Mutating a minibinder against a DUF86 domain-containing protein

The target is a DUF86 domain-containing protein from Bacillota.

Target sequence, possibly a single domain of the protein: MELAWIIEHGLQLSIQVVLDIGTHILAEEGIIVDEYSNIFGELAELGVLPEKFARDISGMSGFRNILVHEYGKVDMEKVADIMNHHLNDFRQYARYIVKYLGWSF

Starting minibinder: SEEKLKEEIKETAKELKRQIKENREFLKNNPPSPDTIVVRLVRIVPIIDTAEELYKLIEELEKLEKN

Modelled complex:
């Protein structure tokens, strides 16, 4: 469905931003990760993310692969899972990163 | 009403498309750097919010059509 496709694109973009920012922060600290799945654990070691939160969102990199590989083949079960259980992960990630960087809101 | 709900879905979908397009253009033109990192991050929150709104509206419509 076209509406599911738009939602999926929004999730894809958001996941990519999360991963890119994590990689950037680690690189500024001299840490290079071999796999995207290691980003959140390394951020927790630096104190950027709480350890439990980092473990809870560790699967986010896997969602990127599903969304990138097949135009027109939206996995509706994965989309529904993210929409029902993981949206606040994006918001909370943003809050921790902003706090780490010293921004006030 | 069902008509109002369908119109809200159209408008919310249009807004999400707009947010995605603008954000992709921003990301393409502004690679991660100390100057752009916070802006890149905060721009995803409206996308998540609009996607959530759209998803909920679709669920509401599905409930009406089943009755």
């Amino acid at each position: 469905m076209e509406l599911a496709w738009i939602i999926e694109h929004g999730l894809q973009l958001s996941i990519q931003v999360v991963l890119d920012i994590g990689t950037h922060i680690l690189a500024e600290e001299g840490i290079i990760v071999d796999e995207y799945s290691n980003i959140f654990g390394e951020l927790a070691e630096l104190g950027v993310l709480p350890e439990k939160f980092a473990r809870d969102i560790s699967g986010m990199s896997g969602f990127r692969n599903i969304l990138v590989h097949e135009y027109g083949k939206v996995d509706m079960e994965k989309v529904a899972d993210i929409m029902n259980h993981h949206l606040n992960d994006f918001r909370q990630y943003a809050r921790y990163i902003v706090k780490y960087l010293g921004w006030s809101f | 009403s069902e008509e109002k709900l369908k119109e809200e879905i159209k408008e919310t979908a249009k807004e999400l498309k707009r947010q995605i397009k603008e954000n992709r253009e921003f990301l393409k033109n502004n690679p991660p750097s100390p100057d752009t990192i916070v802006v890149r991050l905060v721009r995803i929150v409206p996308i998540i919010d609009t996607a959530e709104e759209l998803y909920k509206l679709i669920e509401e419509l599905e409930k009406l059509e089943k009755n």

All structures and verdicts on binding here come from computation, not from laboratory measurement.

1. The first variant makes the mutations S33→F/E52→T in the starting design. Binder loop residue S33 grazes target H24, while E52, in the binder's second helix, rests against target L87 and forms a salt bridge with R91. The modelled interface deteriorates, so the starting design remains the current lead. F33 makes fuller contact with H24, and T52 keeps L87 but loses the salt bridge. The missing charge pair is a plausible cause, although neither mutation is tested alone.

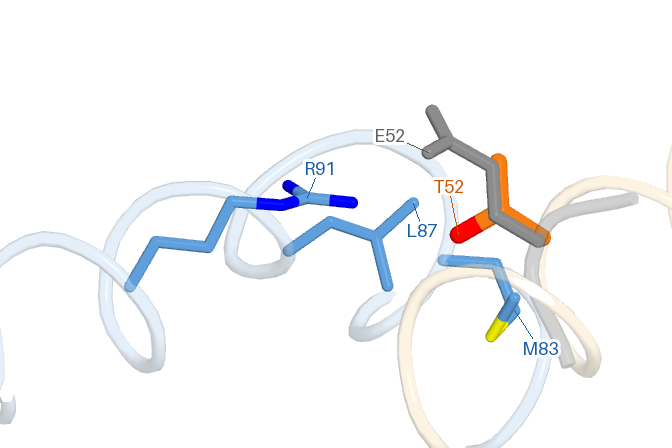
E52→T beside target M83, L87 and R91, with the old side chain in gray, the new one in orange and target residues in blue. Each close-up shows one of several predicted models, with close polar atoms joined by dashes; the text goes by what most predictions agree on, which may be fewer bonds.

2. D35→G removes the side chain from a binder loop position that has no lasting contact with the target. The modelled interface is essentially unchanged, and the mutation is not kept. G35 makes no steady contact either, and binder I37 loses target I25 at no evident cost. The aspartate seems to contribute little.

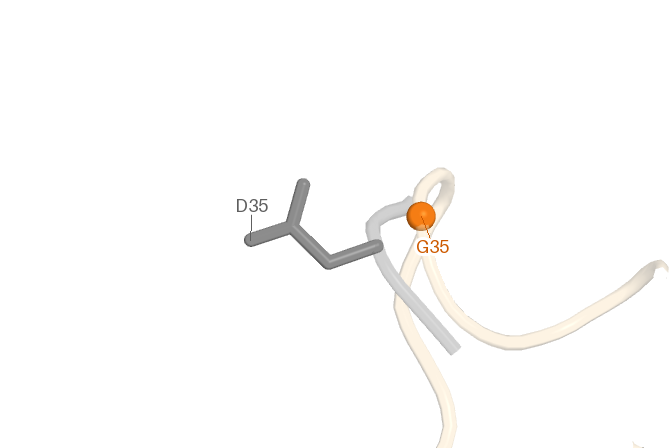
D35→G, with no target residue near enough to be drawn.

3. L54→F enlarges a leucine in the binder's second helix that lies against target I7. With this mutation the modelled interface deteriorates, and leucine stays. F54 reaches target L3 and I6 as well as I7, but binder I9 loses target L3 and binder I48 loses target S14. The ring may gain its contacts by disturbing the packing around it.

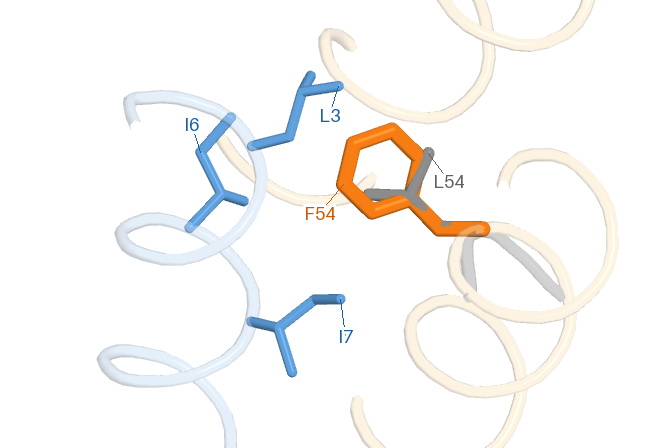
L54→F with target L3, I6 and I7.

4. A13→K/L16→F alters the binder's first helix, where A13 lightly brushes target L3 and I6, and L16 sits against I6 and I7. The modelled interface deteriorates sharply, and both mutations are dropped. K13 gains a salt bridge to target E2 and contacts L3, while F16 adds target G10. Farther along, binder N23 and I37 lose target L13 and I25, respectively. Larger side chains may wedge the helices apart, outweighing the new charge pair.

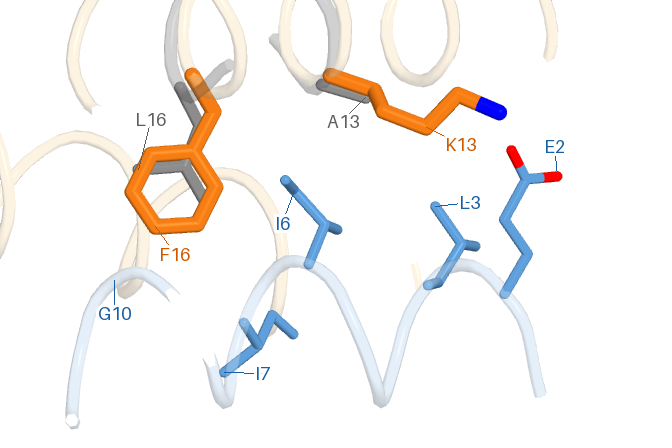
A13→K/L16→F with target E2, L3, I6, I7 and G10.

5. N23→K/Y55→F changes a residue in each binder helix. N23 touches target L13, and Y55 lies against target I7, A80 and M83 while hydrogen bonding to N84. The result is a deterioration of the modelled interface, so the current lead stands. Both new side chains keep the packing partners, but F55 has no hydroxyl and loses the hydrogen bond. That loss could be responsible, as could the charge of K23 beside a leucine.

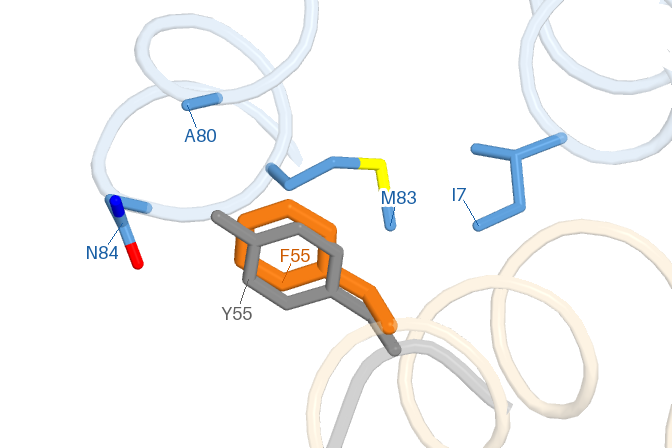
Y55→F with target I7, A80, M83 and N84.

6. L41→F/I48→L exchanges hydrophobic residues in the binder's second helix. L41 nestles among target I21, Y93, A94 and I97, and I48 meets target S14, L87 and F90. The modelled interface deteriorates severely, and the variant is discarded. F41 keeps the same partners, but L48 loses L87, and binder I37 loses target I25. Since both replacements are still hydrophobic, shape probably matters at one or both sites.

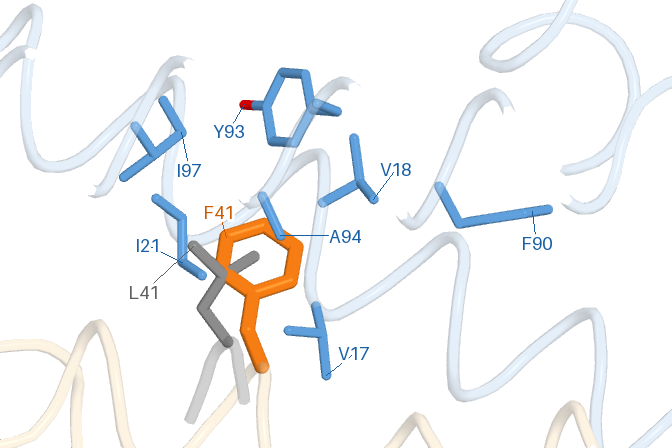
L41→F among target residues including I21, Y93, A94 and I97.

7. L16→F/E52→T replaces the binder leucine that contacts target I6 and I7, along with the glutamate that touches target L87 and pairs with R91. A large deterioration of the modelled interface rules the pair out. F16 adds target G10 and T52 loses the salt bridge. Elsewhere, binder I47 gains target L13, while binder I37 and I44 lose target I25 and S14, respectively. Both variants containing F16 fare very poorly, which suggests crowding there without isolating it.

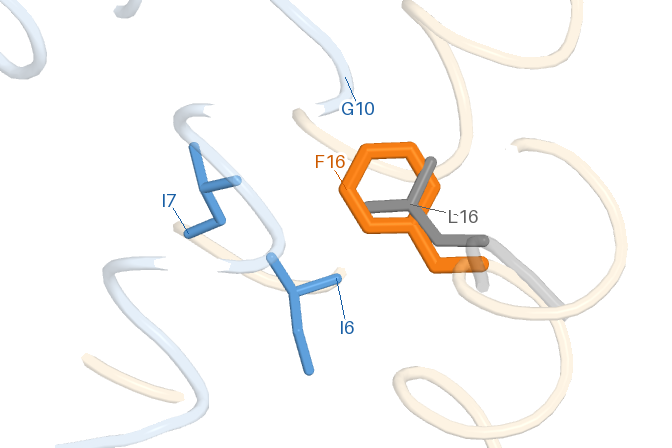
L16→F with target I6, I7 and G10.

8. K17→F replaces a lysine in the binder's first helix that forms a salt bridge with target E2 and leans on I6. The modelled interface holds about level, and the current lead is retained. F17 has no salt bridge and only skims I6. This charge pair appears dispensable, perhaps because surrounding water weakens it.

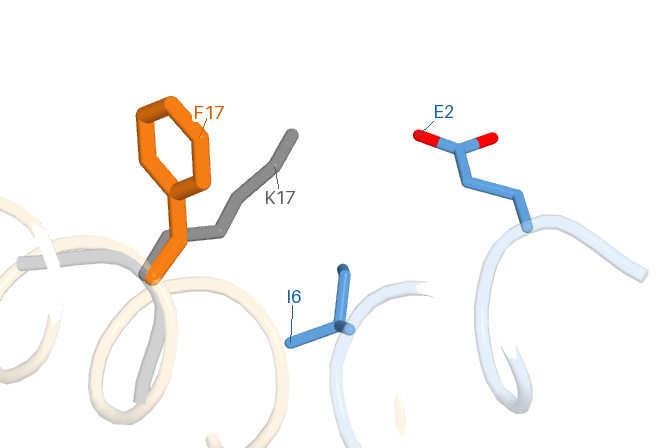
K17→F with target E2 and I6.

9. L16→W/N23→A enlarges the binder residue facing target I6 and I7 and shortens the one facing L13. Here the modelled interface deteriorates greatly, and neither mutation is kept. W16 contacts target I6 and G10 but loses I7, and A23 hardly reaches L13. Binder I9, I37 and L41 also lose contacts. The pattern fits a lack of room for rings at position 16, though A23 may share the blame.

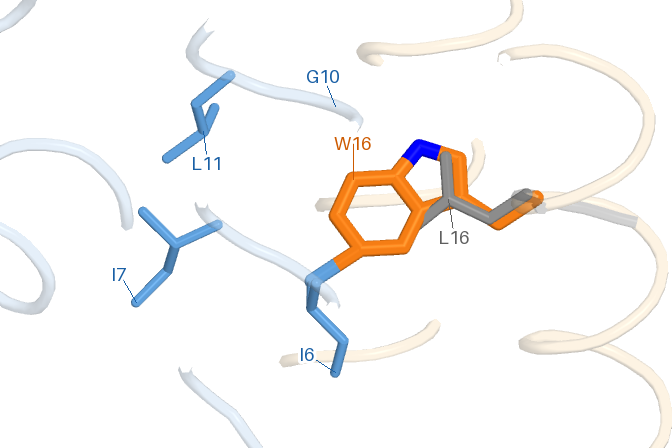
L16→W with target I6, I7, G10 and L11.

10. P34→E/Y55→W changes a binder loop proline with no stable target contact, plus the tyrosine that meets target I7, A80 and M83 and hydrogen bonds to N84. The modelled interface improves, and this variant becomes the current lead. W55 trades I7 for target M76 and V79 while keeping A80, M83 and the hydrogen bond. E34 just grazes target H24, and binder I37 and I48 lose target I25 and S14, respectively. Tryptophan's broader ring, which still offers a hydrogen bond donor, may help, but its effect is not separated from that of E34.

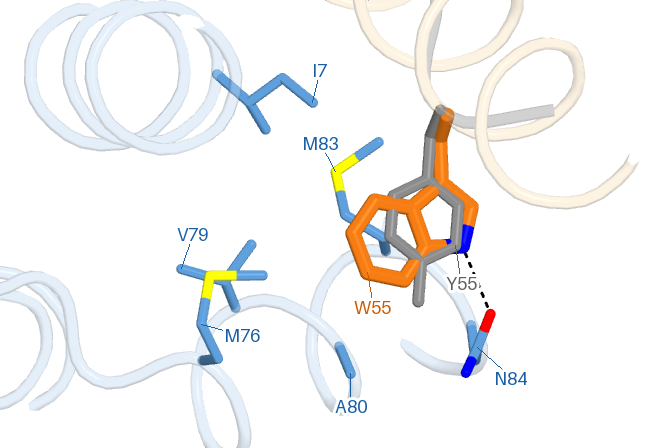
Y55→W with target I7, M76, V79, A80, M83 and N84.

11. K17→L/W55→Y removes the binder lysine contacting target E2 and I6, and restores tyrosine where W55 meets target M76, V79, A80, M83 and N84. Little changes in the modelled interface, so the current lead keeps K17 and W55. L17 touches target M1, and Y55 returns to target I7 while still hydrogen bonding to N84. Either ring seems workable, a reason for caution in crediting the preceding gain to tryptophan alone.

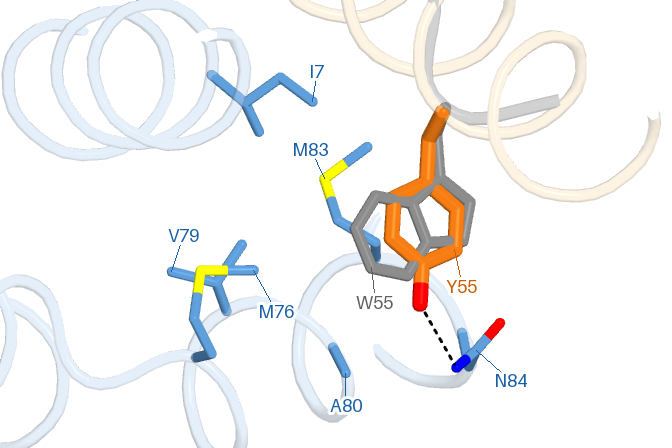
W55→Y with target I7, M76, V79, A80, M83 and N84.

12. I47→P places proline in the binder's second helix, where isoleucine covers target G10. The modelled interface deteriorates markedly, and I47 stays. The binder shifts on the target, P47 only brushes target S14, and binder L41, I44 and W55 lose target Y93, S14 and V79, respectively. Proline cannot donate a backbone hydrogen bond, so it probably distorts the helix that carries all these residues.

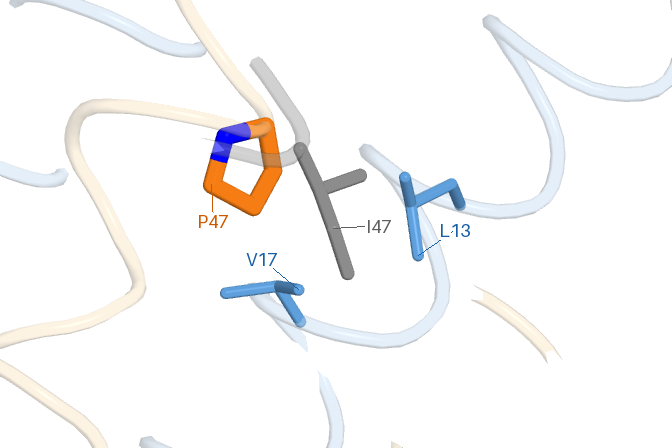
I47→P with target L13 and V17, the old binder superimposed on the new pose.

13. A13→W/I44→Q alters the binder alanine lightly touching target L3 and I6, and the second-helix isoleucine lying against target S14 and V17. The variant brings a steep deterioration of the modelled interface and is set aside. W13 presses on L3 and I6, and Q44 keeps its partners while adding a hydrogen bond to S14. Binder V38 and L41 gain contacts, but binder N23 and L27 lose target L13, binder P32 loses target H24, and binder E34 nears the like-charged target E28. Bulk at 13 or a polar amide in hydrophobic surroundings at 44 could be the cause.

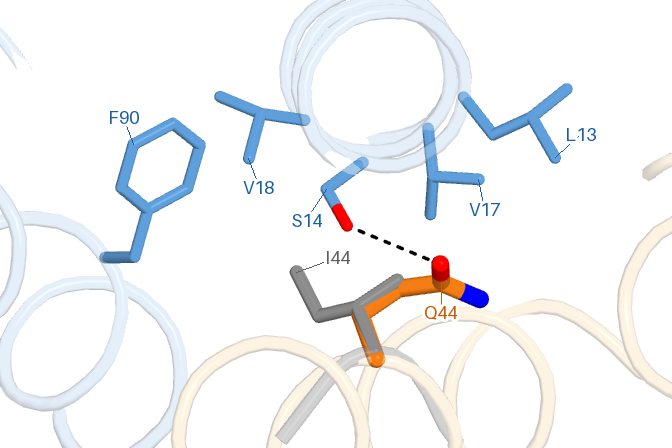
I44→Q with target L13, S14, V17, V18 and F90.

14. I44→M alone replaces the same binder isoleucine next to target S14 and V17. The modelled interface improves, and M44 joins E34 and W55 in the current lead. Methionine keeps both partners and extends to target F90. Binder R40 and I48 gain target I21 and S14, respectively, while binder L41 loses target Y93. A longer, flexible, nonpolar chain probably fills space that branched isoleucine cannot reach.

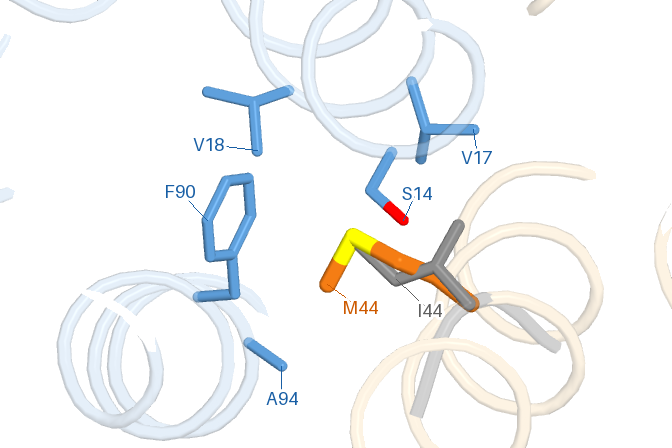
I44→M with target S14, V17, V18, F90 and A94.

15. In K17→V/M44→W, the outgoing binder lysine now contacts only target I6, and the methionine meets target S14, V17 and F90. The modelled interface deteriorates sharply, leaving the current lead in place. The new valine keeps I6, while W44 adds target V18 and a hydrogen bond to S14. Binder R24 moves from target L13 to H9. The contacts alone do not explain the drop. Since position 17 tolerates other replacements, the rigid bulk of W44 is the likelier cause.

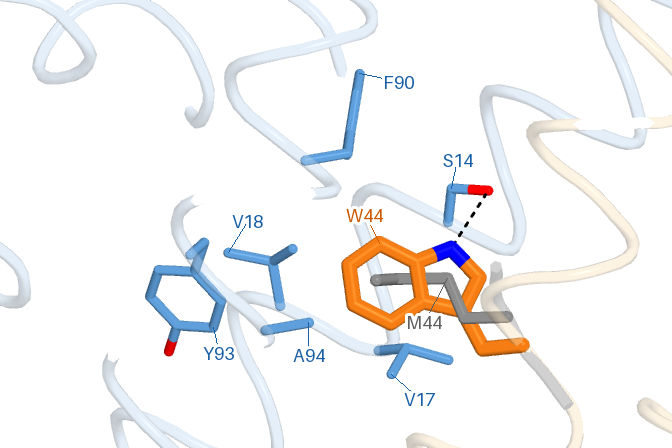
M44→W among target residues including S14, V17, V18 and F90.

16. L5→V/D35→G shortens residues in the binder's first helix and loop, neither of which consistently touches the target. The modelled interface stays much the same, and the variant is not adopted. The new residues also lack steady contacts, which probably explains the indifference, although binder V42 picks up target F105.

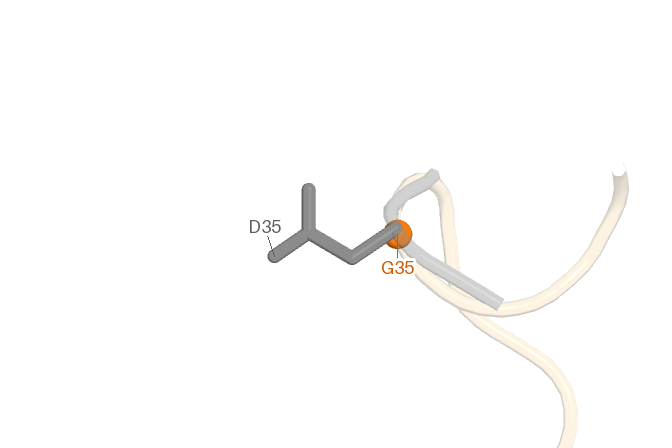
D35→G, with no target residue close enough to show.

17. K17→L/R40→Q removes two positive charges from the binder. K17 rests on target I6, and R40, in the second helix, contacts target I21 and forms a salt bridge with D20. An improvement in the modelled interface carries both mutations into the current lead. L17 only skims I6, and Q40 lightly touches target V17 and I21 without the salt bridge. Binder P32, however, gains contact with target I21 and a backbone hydrogen bond to H24. The loop may settle closer once the long arginine is gone, but neither mutation is isolated.

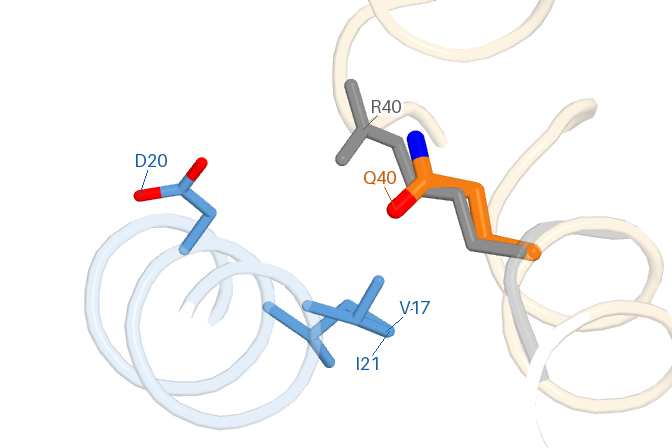
R40→Q with target V17, D20 and I21.

18. P32→F replaces the binder loop proline that sits against target D20, I21 and H24 and hydrogen bonds to H24 through its backbone. The modelled interface deteriorates, so proline remains. F32 keeps touching D20 and H24 but loses I21 and the hydrogen bond. Binder E34 gains target L101, while binder L27 loses target V17. Proline's constrained backbone probably holds the loop in a shape that suits this surface.

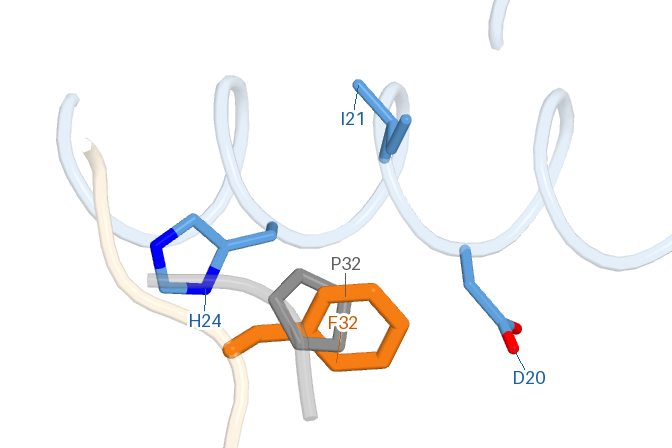
P32→F with target D20, I21 and H24.

The best design overall is variant 17, which carries K17→L/P34→E/R40→Q/I44→M/Y55→W. Its modelled interface is greatly improved over the start and is predicted with confidence.

Final sequence: SEEKLKEEIKETAKELLRQIKENREFLKNNPPSEDTIVVQLVRMVPIIDTAEELWKLIEELEKLEKN

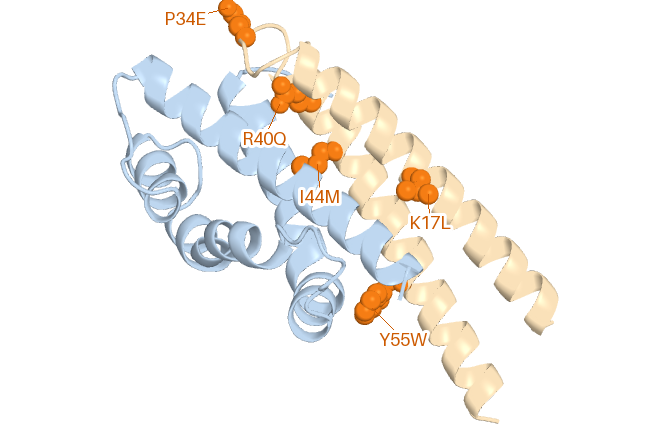
The final complex, with the target in pale blue, the binder in pale orange and the side chains that differ from the start as orange spheres.

Against this target, the predictions favor two binder helices with closely fitted, mostly hydrophobic faces. On the first, L16 covers target I6 and I7, I20 and L27 continue along the same target helix, and position 13 stays small. On the second, L41 meets target I21, A94 and I97, I47 covers target G10, and I48 meets target L87 and F90. Flexible methionine at 44, reaching target F90, is the only gain traced to a single mutation.

Around this core, the models favor an aromatic residue at binder position 55 that can hydrogen bond to target N84, and proline at 32 beside target H24. Acidic residues at 49 and 52 pair with target R91, whereas 17 and 40 can do without their positive charges.

The predictions argue against proline at binder position 47 and phenylalanine at 32 or 54. With less certainty, because the mutations come in pairs, they also disfavor bulk at 13, aromatic rings at 16, 41 or 44, glutamine at 44 and leucine at 48. Extra contacts from a larger side chain appear to help only when the rest of the interface stays well seated.